User: The target is a Nif11 domain-containing protein from Synechococcales.

Target sequence: MSSNAAALYAQISSNPEQTQALFRQALQDPSGAMESICGLGKQLGLPVTPEDVRTHLASLDDDDSNRWLVKARGGL

Starting nanobody: QVQLQESGGGLVQAGGSLRLSCTTSGFTGIIIGSSWFRQAPGEEREFVGAINSRNELTDYADSVKGRFTISRDNAKNTFYLQMNSLKTEDTAVYYCARLYIDDDGRFELVWGQGTQVTVSS

Folding the sequences together gives this model.
């Protein structure tokens, strides 16, 4: 687990305007939003990869969120 | 493959209500958000509302705020749009879309095929 991803998540989460702006961007431009997140990490001295972001978000899911896996990830 | 299926569209009189459903199948990855858009004939697709899965915050277009509510049932891989106090200007094809992160760390956005909502006076 990347401590940079946790710190970046906390930074973004503490700013509702930034959180919602990135969320809205992701709904319209998914790859651009990931670039924006990683770019923000670099600017803040918290470099992250897309994998780091995914891994941190996975660690935050509750039981209900984890039940959305409908196929084994390697099974298709 | 990830697929979304809308249901619940139809004809309703102004002032009435409808509940749209969006069910996801074939899903892999982590859900980031669930959203509704709509498109009236001759117009561009417009954002209606979304729910952020990480913080549960909702966001709605000003034109529907207070009348429309998004909810979800994670056990059924389904989310909903409750539309109350419908107006003729709400007539459109409604699309659901889901944002997730796949196993490779990419954000992916998947769209449904749309369901018609017609509000008559």
């Amino acid at each position: 687990m990347s401590s940079n991803a946790a710190a970046l998540y906390a930074q973004i989460s503490s700013n509702p305007e930034q959180t919602q702006a990135l969320f809205r961007q992701a709904l319209q431009d998914p790859s651009g939003a990931m670039e924006s997140i990683c770019g923000l990490g670099k600017q803040l001295g918290l470099p992250v990869t897309p994998e780091d972001v995914r891994t941190h978000l996975a660690s935050l899911d509750d039981d209900d969120s984890n039940r959305w896996l409908v196929k084994a990830r390697g099974g298709l | 493959q990830v697929q979304l299926q809308e249901s619940g569209g139809g004809l309703v009189q102004a002032g009435g209500s409808l509940r749209l459903s969006c069910t996801t199948s074939g899903f892999t990855g982590i859900i980031i958000g669930s959203s509704w858009f709509r498109q009236a004939p001759g117009e561009e697709r417009e954002f209606v509302g979304a729910i952020n899965s990480r913080n549960e915050l909702t966001d709605y277009a000003d034109s529907v705020k207070g009348r429309f509510t998004i909810s979800r049932d994670n056990a059924k891989n389904t989310f909903y749009l409750q539309m109350n106090s419908l107006k003729t200007e709400d007539t459109a094809v409604y699309y659901c879309a889901r944002l997730y992160i796949d196993d490779d760390g990419r954000f992916e956005l998947v769209w449904g095929q749309g369901t018609q909502v017609t509000v008559s006076s």

Advisor: All structures and outcomes here are predicted, and none is measured.

User: Were the binder to carry E to D at position 108, numbering each chain sequentially, how would it fare?

Advisor: Likely on par with the starting design, which remains the reference. In CDR3, E108 has no stable target contact, and the shorter aspartate keeps the charge while only grazing target P30.

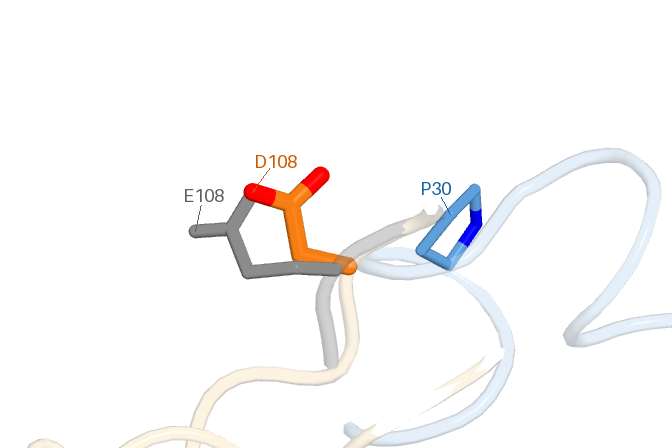
E to D at position 108 near target P30, with the old side chain gray, the new one orange and target residues blue. Each close-up shows one of several predicted models, with close polar atoms joined by dashes; the text goes by what most predictions agree on, which may be fewer bonds.

User: Would a variant with G to S at position 26 outcompete the reference?

Advisor: Plausibly not; they look evenly matched. Neither residue engages the target from this CDR1 position. Binder I32 loses its packing against target F23, and binder N74 against target W68, at no evident cost.

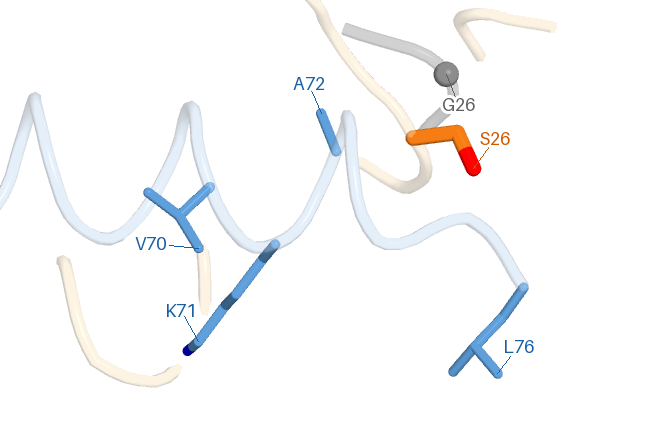
G to S at position 26, with target V70, K71, A72 and L76.

User: Should A to G at position 50 be avoided?

Advisor: Not necessarily; it's predicted to be neutral, though it isn't kept. The methyl of CDR2's A50 rests against target F23, which glycine hardly reaches. Binder I31 also leaves target W68, but new contacts, including binder F47 with target L27, may compensate.

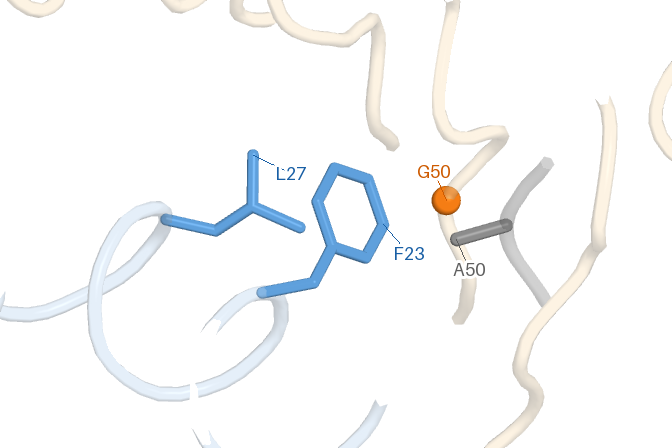
A to G at position 50, with target F23 and L27.

User: Is binding impaired by N to S at position 55?

Advisor: Yes, predicted binding is impaired. N55 in CDR2 brushes target T19 and Q20, while the shorter serine brushes only T19. Binder D59 gains packing with target Q20, and binder N74 loses it with target W68. Reach may matter, but such light contacts explain little.

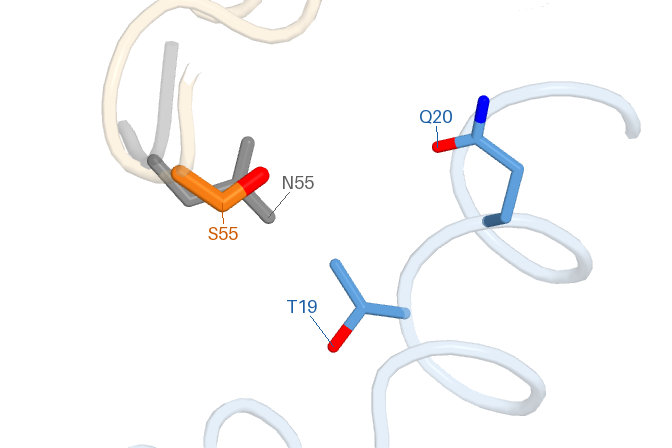
N to S at position 55, with target T19 and Q20.

User: Does the nanobody bind better with F to E at position 107?

Advisor: No, it's predicted to bind far worse. F107 in CDR3 covers a hydrophobic patch of target A26, P30, A33, M34 and I37. The glutamate variant cannot be placed reliably, so its contacts are unknown, but a charged group presumably suits this greasy surface poorly.

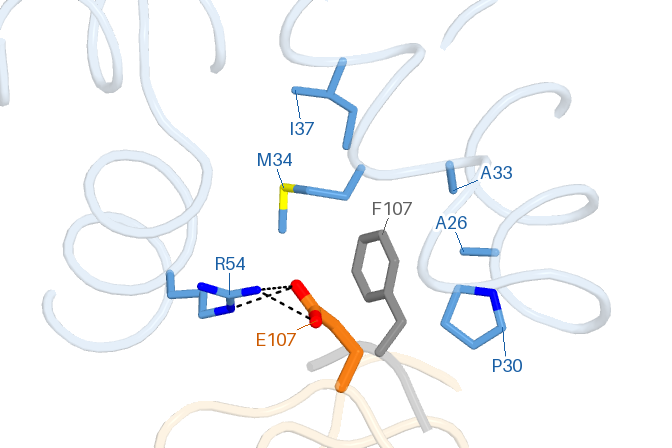
F to E at position 107, with target A26, P30, A33, M34 and I37.

User: Tell me what L to W at position 99 does to affinity.

Advisor: It sharply lowers predicted affinity. L99 in CDR3 sits against target A26 and L27, and with tryptophan no dependable binding arrangement emerges. The bulky indole probably overfills a space that fits leucine.

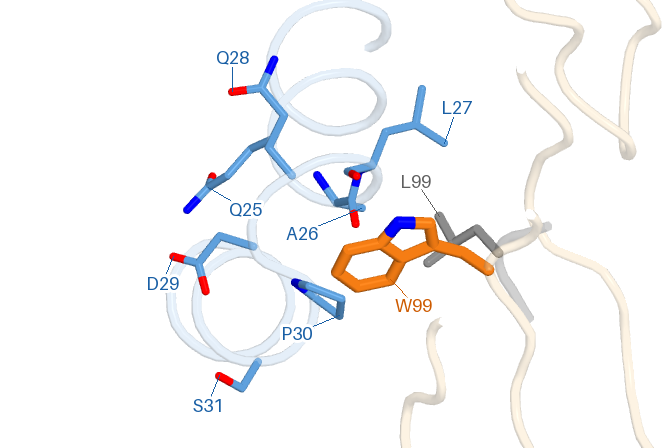
L to W at position 99, laid onto the reference pose, with target A26, L27 and their neighbors.

User: Were the binder to carry R to N at position 54, how would it fare?

Advisor: Likely worse than the reference, still the starting design. Binder R54 in CDR2 leans on target L57, whereas asparagine only skims target Y9, L57 and R67. The binder shifts, and its I32 leaves target F23, suggesting that arginine's length helps seat it.

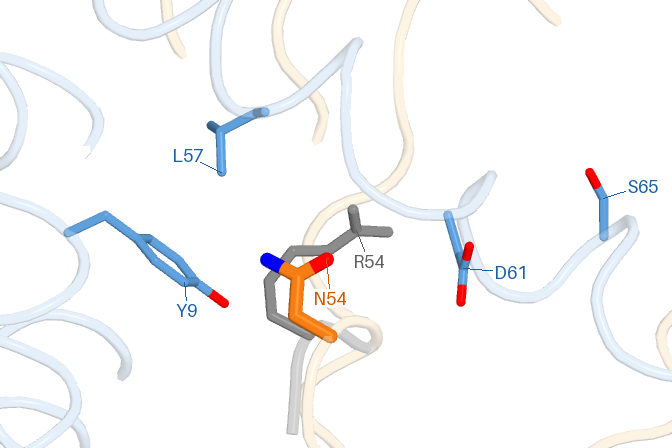
R to N at position 54, with target Y9, L57, D61 and S65.

User: Would a variant with E to G at position 56 outcompete the reference?

Advisor: Yes, plausibly it would, and it becomes the reference. Neither residue has a stable target contact, but its CDR2 neighbor N55 gains a hydrogen bond to target Q20. Glycine's backbone freedom may let the loop settle into that bond.

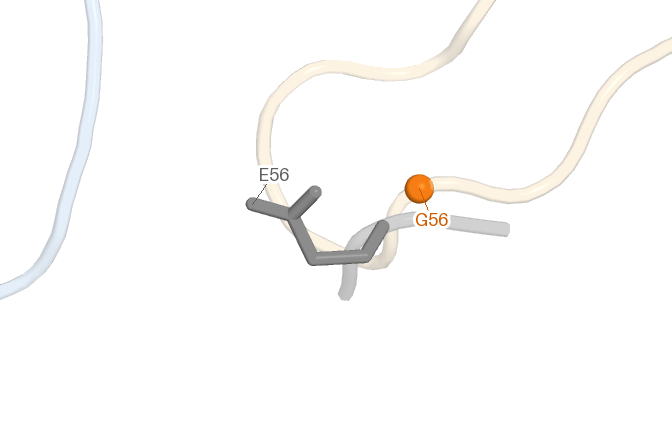
E to G at position 56, with no target residue close enough to show.

User: Should N to S at position 52 be avoided?

Advisor: Yes, predicted binding drops steeply. In the reference, CDR2's N52 hydrogen-bonds to target Q20 and lies against target F23, while serine merely grazes F23. The binder shifts, its N55 and L57 lose target Q20, and its L99 loses F23. New contacts from binder D59 and Y60 don't make up for this, so the amide seems to organize the region.

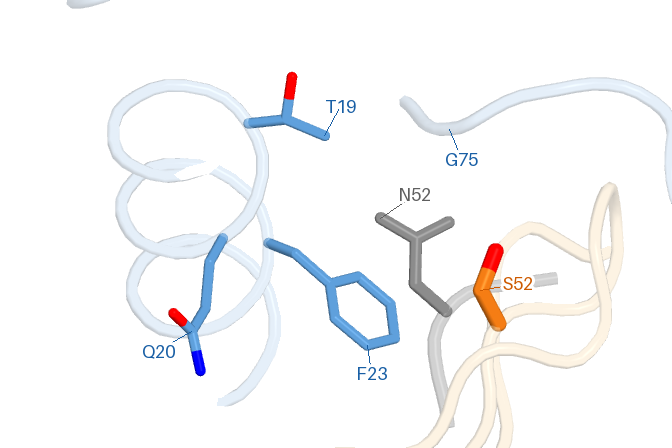
N to S at position 52, with target T19, Q20 and F23.

User: Is binding impaired by L to E at position 57?

Advisor: Yes, it's expected to weaken. Binder L57 in CDR2 rests on target Q20, while glutamate finds no lasting partner. Binder N52 and N55 lose their hydrogen bonds to Q20, and binder L99 leaves target F23. Leucine may hold that glutamine in place.

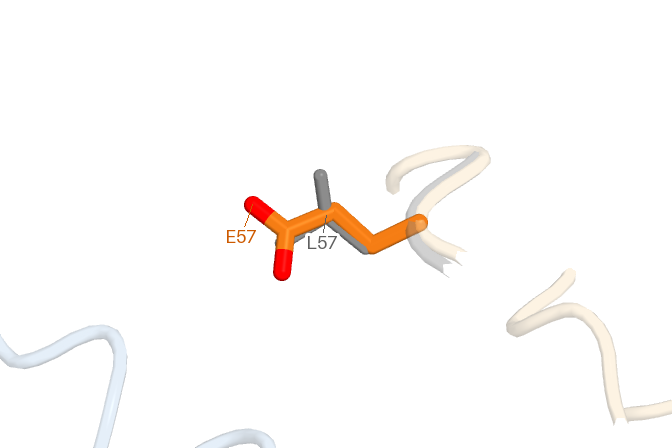
L to E at position 57, with the old binder laid onto the new pose and no target residue close enough to show.

User: Does the nanobody bind better with S to H at position 53?

Advisor: No, predicted binding is about the same, so this round leaves the reference unchanged. This CDR2 position trades a glancing contact with target D64 for one with target W68. The pose moves and binder I30 meets target R54, without clear benefit.

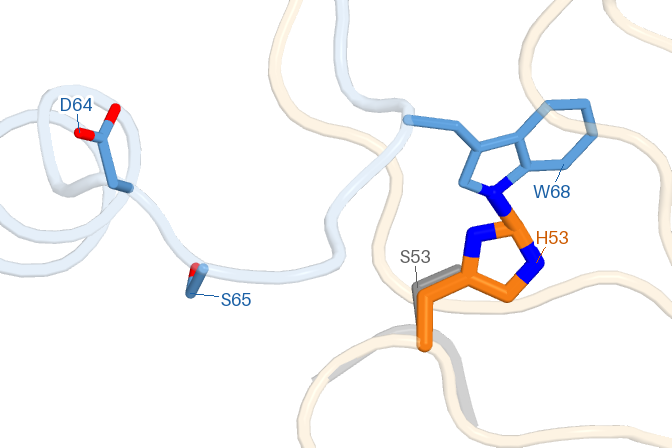
S to H at position 53, with target D64, S65 and W68.

User: Tell me what I to Y at position 30 does to affinity.

Advisor: It lowers computed affinity. I30 in CDR1 contacts target A58, and tyrosine also reaches target D61 and S65. However, the binder shifts and its L99 loses target F23. The larger ring may gain its contacts at the expense of the central fit.

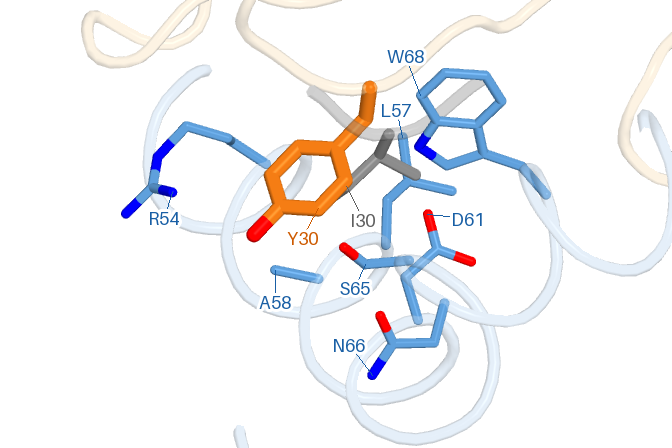
I to Y at position 30, with target residues including A58, D61 and S65.

User: Were the binder to carry G to A at position 105, how would it fare?

Advisor: Likely better than the reference, so the swap is carried forward. G105 in CDR3 only brushes target M34, P50 and R54, while alanine nestles against P50 and R54. Its methyl probably fills a small gap, outweighing binder F107's lost contact with target A26.

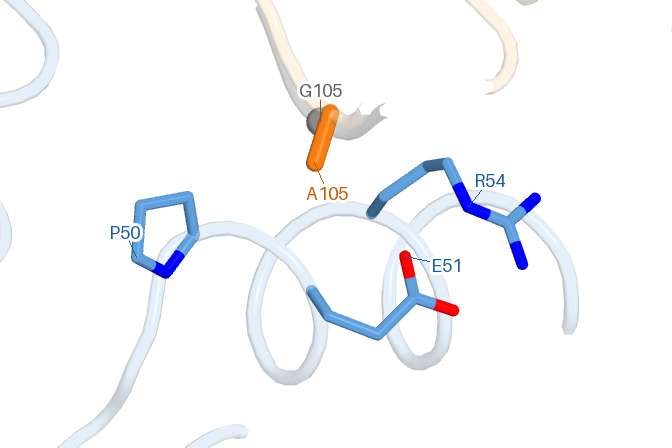
G to A at position 105, with target P50, E51 and R54.

User: Would a variant with N to Q at position 55 outcompete the reference?

Advisor: No, plausibly it would lose. The longer amide gives up the hydrogen bond to target Q20, instead lying against target S13 and bonding to its backbone. Binder N52 loses its Q20 bond too, and new packing by binder F27 and L57 doesn't compensate. Since serine also fares worse, asparagine's length seems to suit this CDR2 position.

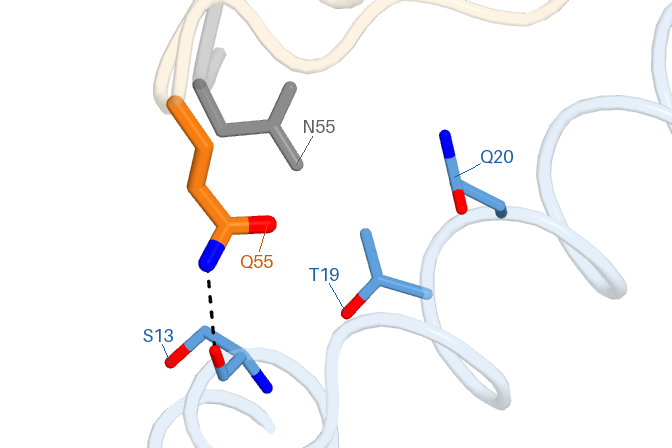
N to Q at position 55, with target S13, T19 and Q20.

User: Should S to D at position 34 be avoided?

Advisor: No, it boosts predicted binding and joins the reference. Neither residue steadily contacts the target from this CDR1 position. Elsewhere, binder I30, F47 and F107 gain packing against target R54, L27 and A26, respectively. The effect looks indirect, and the contacts don't reveal its cause.

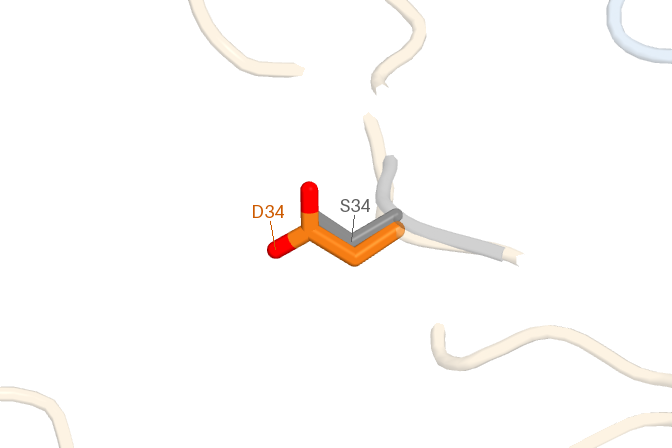
S to D at position 34, with no target residue close enough to show.

User: Is binding impaired by F to H at position 107?

Advisor: Yes, modelled binding is impaired, so CDR3 keeps F107. Histidine retains target P30, A33 and M34 and hydrogen-bonds to the P30 backbone, but loses target A26 and I37. Added contacts from binder D59 and I101 don't rescue it. As with glutamate, polarity seems a poor match for this patch.

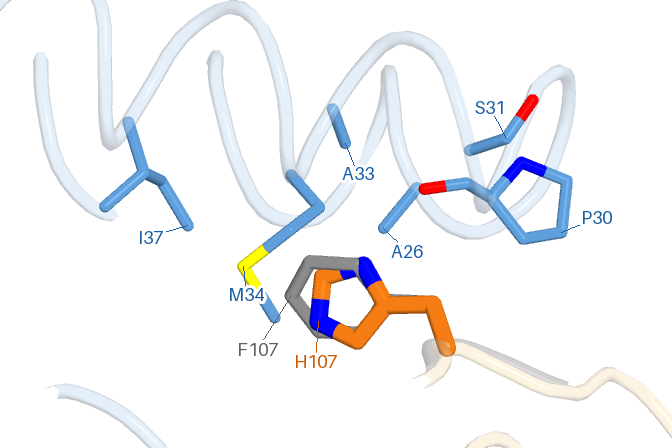
F to H at position 107, with target A26, P30, A33, M34 and I37.

User: Which design ranks highest, and what does this target want?

Advisor: The best combines E to G at position 56, G to A at position 105 and S to D at position 34. It is predicted to bind far better than the start, with a confidently modelled interface.

Final sequence: QVQLQESGGGLVQAGGSLRLSCTTSGFTGIIIGDSWFRQAPGEEREFVGAINSRNGLTDYADSVKGRFTISRDNAKNTFYLQMNSLKTEDTAVYYCARLYIDDDARFELVWGQGTQVTVSS

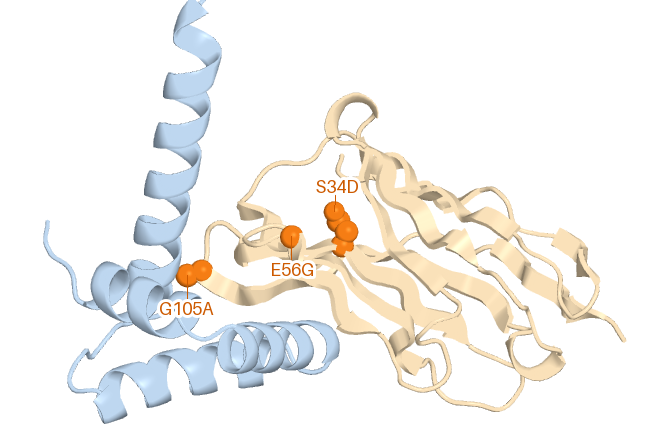
The final complex, with the target pale blue, the binder pale orange and side chains that differ from the start as orange spheres.

In CDR3, the predictions favor well-fitted nonpolar side chains: F107 on the target patch from A26 to I37, L99 against target F23, A26 and L27, and a small A105 against target P50 and R54.

In CDR2, they favor asparagines at 52 and 55 hydrogen-bonding to target Q20, with binder L57 alongside. The long, positive binder R54 forms a salt bridge with target D61 in the final design, as binder D59 does with target R24. Binder G56 and D34 appear to help indirectly.

On the binder, the predictions argue against charge or polarity at 107, large rings at 99 or 30, glutamate at 57, shorter side chains at 52 or 54, and a change of length at 55.